# Design review: a helical minibinder for an Aeromonas adenine methyltransferase

Target, an adenine methyltransferase from Aeromonas (possibly a single domain of it): MSNNNNFIKNIHSSESNEWYTPVIFTEAARAVMGEIDLDPASSEEANEAVRAGKIFTIEDDGFTKEWFGRVWLNSPYGFFEGQRGVSCAGMWAKSLRDRFLSGEVEEALMLVNANVGDKWWMALMREFPVCLVNKRIAFRRPSASKKKSQPSKGNSVFYFGNNFEKFRQVFEDEYNLGIVVDYKNSKNK

Starting binder, 63 residues: GLSEAQRDELEIYQQAGAKAEGPDGTERRRYLVEALEQEARLVPEMRDDPEFRAELERLKAAR

A model of the two together, with the target as the first chain:
Amino acid sequence: MSNNNNFIKNIHSSESNEWYTPVIFTEAARAVMGEIDLDPASSEEANEAVRAGKIFTIEDDGFTKEWFGRVWLNSPYGFFEGQRGVSCAGMWAKSLRDRFLSGEVEEALMLVNANVGDKWWMALMREFPVCLVNKRIAFRRPSASKKKSQPSKGNSVFYFGNNFEKFRQVFEDEYNLGIVVDYKNSKNK
Amino acid sequence: GLSEAQRDELEIYQQAGAKAEGPDGTERRRYLVEALEQEARLVPEMRDDPEFRAELERLKAAR
Repeated sequence: MSNNNNFIKNIHSSESNEWYTPVIFTEAARAVMGEIDLDPASSEEANEAVRAGKIFTIEDDGFTKEWFGRVWLNSPYGFFEGQRGVSCAGMWAKSLRDRFLSGEVEEALMLVNANVGDKWWMALMREFPVCLVNKRIAFRRPSASKKKSQPSKGNSVFYFGNNFEKFRQVFEDEYNLGIVVDYKNSKNK
Repeated sequence: GLSEAQRDELEIYQQAGAKAEGPDGTERRRYLVEALEQEARLVPEMRDDPEFRAELERLKAAR
């Protein structure tokens, strides 16, 4: 019991993982996918903007649950206790990728920091379309937090699905959120 | 007022709204109105900002 609680706390790192997604991104996600069926790393407060049909909270341990449908993921940040060099965001990203490729997840959008120094980020960018966000994001603070906004790092949104043109149209053209890159398919030109 | 990041976000809405003008933009304006209405529900600083309100009203009137 205590080991599971420590694992959940570490995977949901308190400071960066509790900043809530700005409305413009969750509305863009709904424009791409229609609805959001699951947010596996969420809370009731976070879901006010996401409006997923189902959420998993820190008490649910969503990383270990079965996922389904159309997924929105704002990856928790931090490091797993006892696992050197493995970021929390990297573990969640690998899990989402594997679940999408297996068919467990039908479609997904994932918001993470863009960091070309992270091997997992670069590997994912080679495999899936990504929007490189061209503005700082005004993450919302949890109601209980005293912290002001953290300085924004570069952000990205990965798309897992079969409707690339809709993703590009919404994120790049309609909402002007950034530049959409599809590295995998650019190699065939 | 708005933070620098919130002002950048408002500019994104304004630019998207400008791209959505004209008869071909009806669907885009509908999505933008929905987004601005959610922003106003969740973020009082944006809701109360005069430029934000002006953009929302402009998009609703063109709809």

The site combined the target's nonpolar Val23, Ile24 and Leu177 and aromatic Tyr175 with acidic Glu27, Glu48, Asp173 and Glu174, and a basic loop bearing Lys135, Arg136 and Arg140. The binder's first helix lay across target Ile24, that loop and Asn176. Its second ran from target Glu174 past Glu27 to Glu48.

All structures and changes in binding described here were computed, and none was measured. Each variant was made from the incumbent, the best design up to that point.

## The helix ends and the Ile24 contact

The swap R41E, late in the second helix, was predicted to impair binding. Binder Arg41 had hydrogen-bonded to the backbone of target Glu48, close to the like charge of target Arg51. Glutamate might have suited Arg51, but it cannot donate that hydrogen bond and may have been repelled by Glu48. The variant had no reliable pose to confirm this.

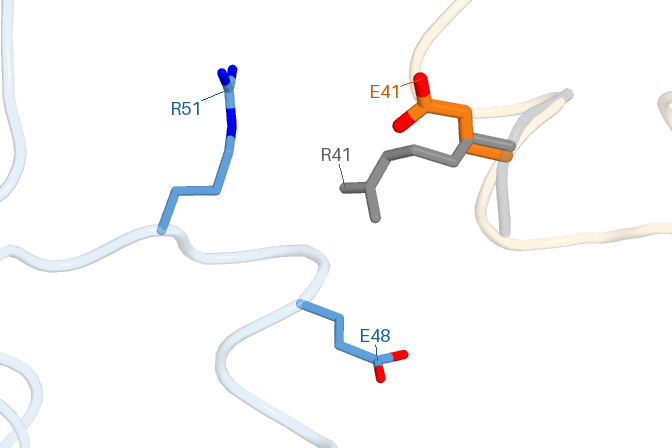
R41E laid onto the earlier pose, with the old side chain in gray, the new one in orange, and target Glu48 and Arg51 in blue. Each close-up shows one of several predicted models, with close polar atoms joined by dashes; the discussion ignores those that don't recur across predictions.

With E21L, at the end of the first helix, predicted affinity stayed about the same, and the swap was not kept. Binder Glu21 had made no lasting target contact, which may explain the indifference, although the variant's placement was uncertain.

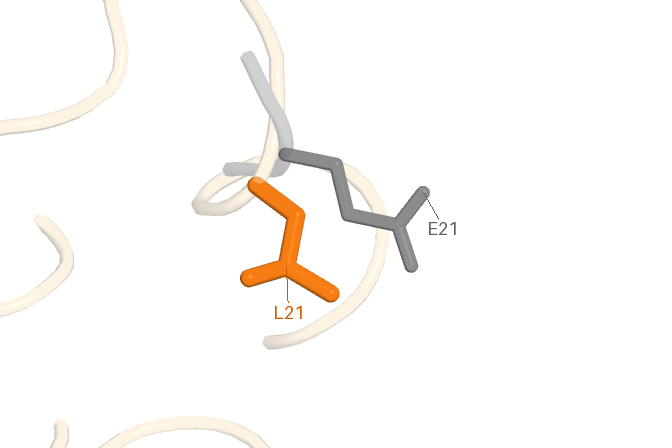
E21L laid onto the earlier pose, with no target residue near enough to draw.

Y13F, in the first helix, also left predicted binding essentially unchanged and was set aside. Binder Tyr13 had rested against target Ile24. Phenylalanine keeps the ring, so the hydroxyl probably contributed little, but the new contacts could not be established.

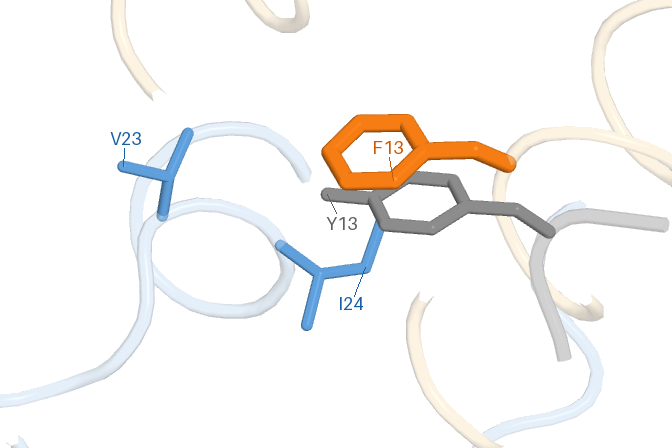
Y13F beside target Val23 and Ile24.

## The Glu48 edge

Combining Y13F with E34F and L42H in the second helix made predicted binding weaker. Binder Glu34 had sat near the like charge of target Glu27, and binder Leu42 against target Glu48 and Ala49. No dependable pose emerged. Since Y13F alone was neutral, suspicion fell on the other two swaps, which this variant did not separate.

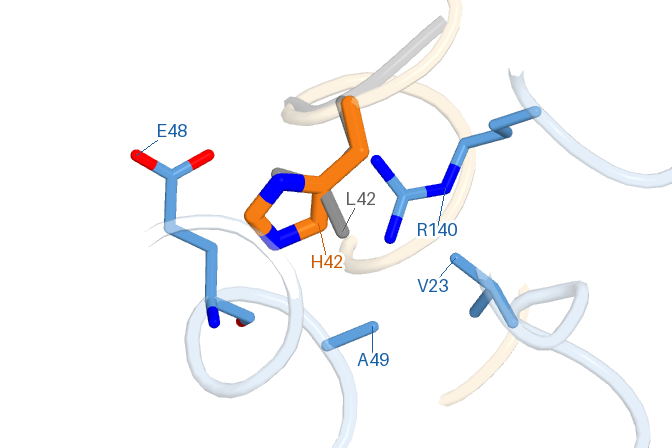
L42H laid onto the earlier pose, among target Val23, Glu48, Ala49 and Arg140.

Predicted affinity fell with L42K alone. Lysine could in principle pair with target Glu48, but the model did not settle on a placement. Leucine's nonpolar contact with Glu48 and Ala49 may have been worth more than a charge, especially with target Arg140 nearby.

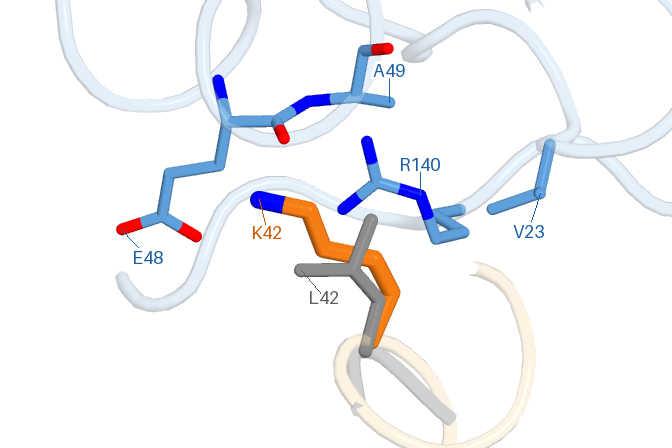
L42K laid onto the earlier pose, near target Val23, Glu48, Ala49 and Arg140.

## Along Ile24 and Asn176

E9K, in the first helix, was predicted to diminish binding. Binder Glu9 had lain against target Ile24, whereas the lysine's contacts remained unresolved. One plausible reading was that a positive charge fitted poorly so near the target's basic loop.

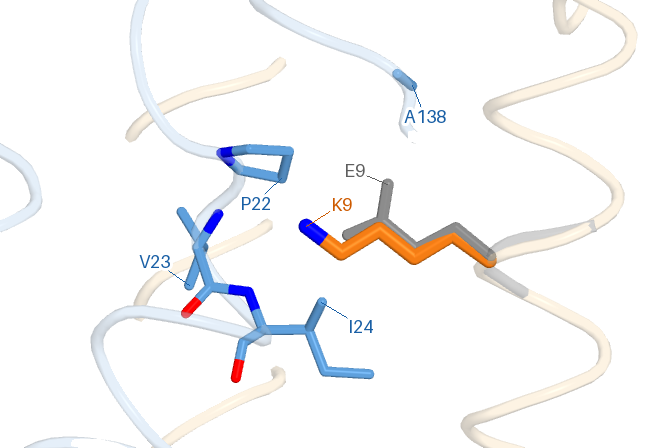
E9K laid onto the earlier pose, with target Pro22, Val23, Ile24 and Ala138.

A variant carrying Q15H, E39M and V43I was inferior by the score. In the incumbent, Gln15 on the first helix hydrogen-bonded to target Asn176, Glu39 on the second leaned on target Val23, and Val43 in the following loop grazed target Arg140. Disturbing the hydrogen bond could have mattered, but with three swaps and no trustworthy pose, the cause stayed open.

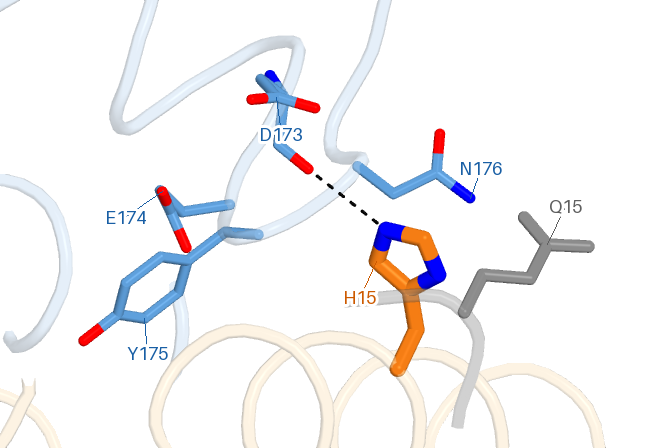
Q15H beside target Asp173, Glu174, Tyr175 and Asn176.

## Around Glu27, Glu174 and Tyr175

With Y31R, in the second helix, predicted affinity rose sharply, and this variant became the incumbent. Binder Tyr31 had only brushed target Lys166, Glu174 and Tyr175. Arginine formed salt bridges with target Glu27 and Glu174 and touched the target's Ala31. A long, positive side chain apparently suited this acidic stretch much better than a loosely engaged ring. The first helix gained contacts too: Ala5 with target Arg136, Glu9 with target Ala138, and Ile12 with target Leu177.

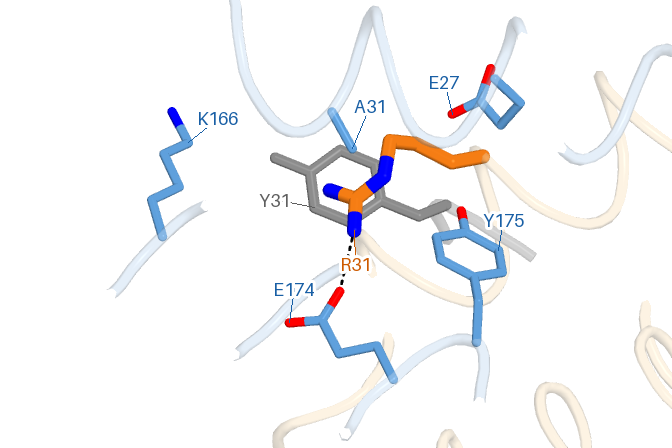
Y31R among target Glu27, Ala31, Lys166, Glu174 and Tyr175.

Q6H and A16P in the first helix, together with L32Q in the second, made predicted binding far weaker. Binder Gln6 had scarcely reached target Ala138, but binder Ala16 and Leu32 had both pressed against target Tyr175. The variant could not be placed reliably. Proline may have distorted the helix, and glutamine may have weakened the nonpolar cover over Tyr175, though neither was tested alone.

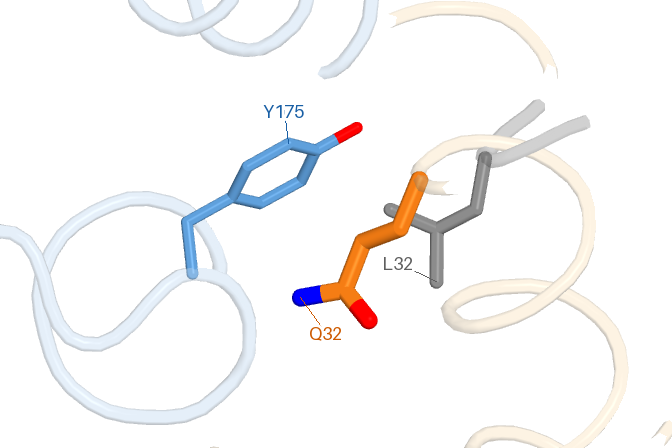
L32Q next to target Tyr175.

## Beside Ala138 and Arg140

E9P was predicted to impair binding severely. Binder Glu9 had contacted target Ile24 and Ala138, while proline met target Pro22 instead. Binder Tyr13 and Glu39 gained hydrogen bonds to the target backbone, but binder Ala5, Leu32 and Gln38 lost their respective contacts with target Arg136, Tyr175 and Ala49. Changes across both helices suggested that a proline within the first had shifted how the whole binder sat.

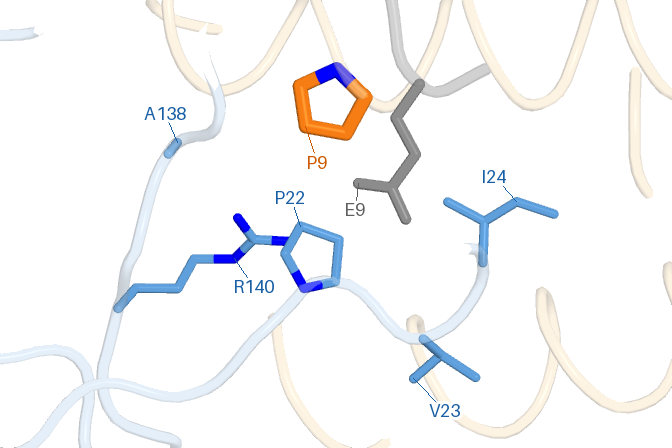
E9P with target Pro22, Val23, Ile24, Ala138 and Arg140.

Predicted affinity also fell steeply with V43P, in the loop after the second helix. The incumbent's Val43 rested on target Arg140, and the variant had no well-defined pose. Proline's restricted backbone may have reshaped the loop and displaced the neighbouring binder Leu42.

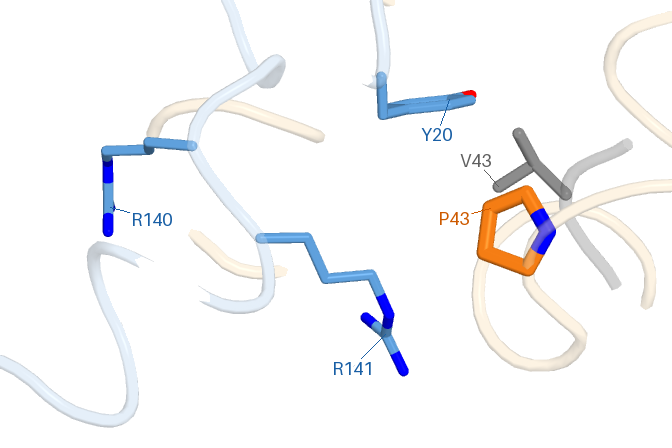
V43P near target Tyr20, Arg140 and Arg141.

## Across the faces of both helices

A16G, A35R and Q38L together were far inferior by the score. Binder Ala16 had touched target Tyr175, and binder Ala35 target Glu27. Binder Gln38 had lain on target Val23 while hydrogen-bonding to the backbone of target Glu48 and Ala49. Leucine's side chain cannot make those bonds, glycine tends to loosen a helix, and arginine may have been too bulky despite its complementary charge. With no credible pose, all remained possible causes.

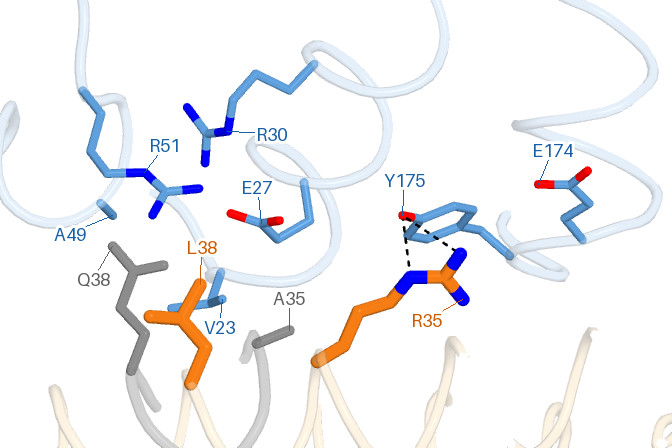
Q38L and A35R with target Val23, Glu27, Arg30, Ala49, Arg51, Glu174 and Tyr175.

The set Q6L, I12M and L42R was predicted to diminish binding greatly. Binder Gln6 had been peripheral, but binder Ile12 had nestled among target Ile24, Lys135 and Leu177, and binder Leu42 against target Glu48, Ala49 and Arg140. The new contacts were uncertain. L42R echoed the earlier lysine swap, although losing isoleucine's branched shape could also have contributed.

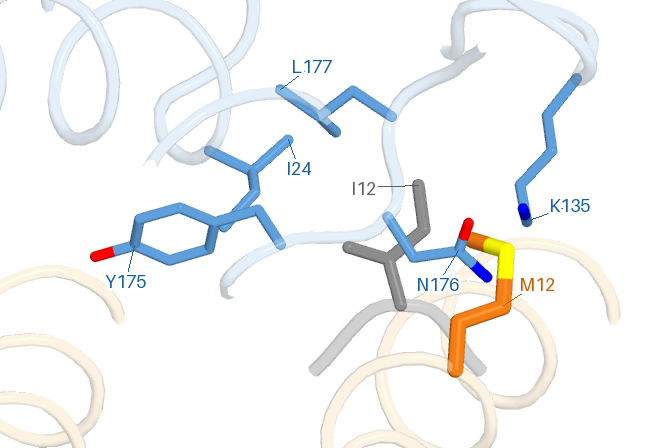
I12M laid onto the earlier pose, among target Ile24, Lys135, Tyr175, Asn176 and Leu177.

## The Asn176 and Glu48 flanks

Q15Y, E21L and R41K were jointly predicted to improve binding, and all three joined Y31R in the new incumbent. Where binder Gln15 had hydrogen-bonded to target Asn176, tyrosine bonded to the backbone of target Asp173 and lay along Glu174, Tyr175 and Asn176. Binder positions 21 and 41 had no persistent target contact before or after.

Elsewhere, binder Asp8 gained a hydrogen bond to the backbone of target Arg136, and binder Arg28 a salt bridge with target Glu174. Binder Lys19 and Gln38 lost backbone bonds to target Asp173 and Ala49 respectively, and binder Arg31 left target Ala31. Tyrosine's broader contact offered a plausible explanation for the gain, but no variant isolated it.

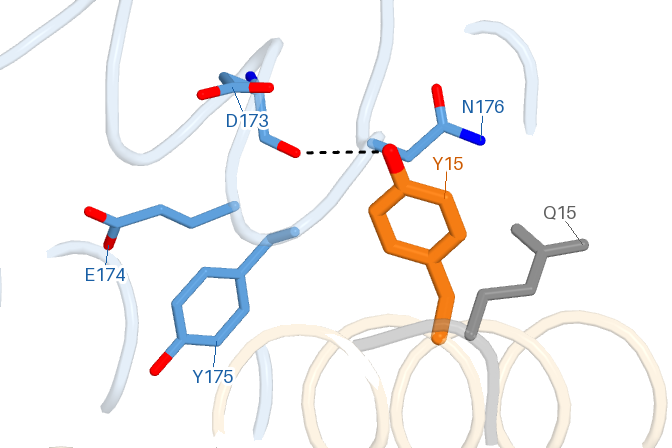
Q15Y beside target Asp173, Glu174, Tyr175 and Asn176.

With L42Y, predicted binding was much weaker, so the incumbent stood. Leucine had contacted target Glu48 and Ala49, while tyrosine kept Glu48 and exchanged Ala49 for target Val23 and Arg140. Binder Glu39 gained a hydrogen bond to the backbone of target Val23, but binder Glu9 came away from target Ile24 and Ala138. The larger ring may have tilted the binder at the first helix's expense.

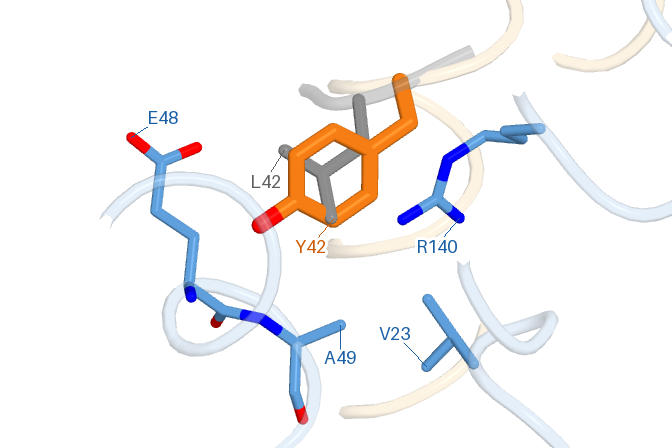
L42Y among target Val23, Glu48, Ala49 and Arg140.

## The whole interface

The best design carried Q15Y, E21L, Y31R and R41K. Its predicted binding was far stronger than that of the start, and its interface was modelled with confidence.

Final binder: GLSEAQRDELEIYQYAGAKALGPDGTERRRRLVEALEQEAKLVPEMRDDPEFRAELERLKAAR

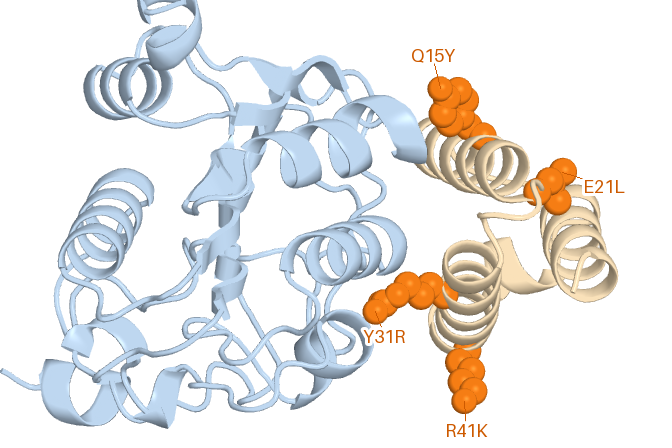
The final complex, with the target in pale blue, the binder in pale orange, and side chains that differ from the start as orange spheres.

The predictions most clearly favored arginine at binder position 31, paired with target Glu27. Other charge pairs surrounded it in the final model: binder Arg28 with target Glu174, binder Glu34 with target Arg51, and binder Glu4 and Asp8 with target Arg136.

For packing, the favored binder kept branched Ile12 and an aromatic residue at 13 over target Ile24, small Ala16 and nonpolar Leu32 on target Tyr175, and small Ala35 against target Glu27. Binder Tyr15 and Gln38 supplied hydrogen bonds to the target backbone. Apart from position 13, the evidence for these came only from contacts and combined swaps.

At binder position 42, the predictions preferred leucine to either a positive charge or a bulky ring. They also argued against lysine at 9, glutamate at 41, and proline at 9, at 43 and possibly at 16.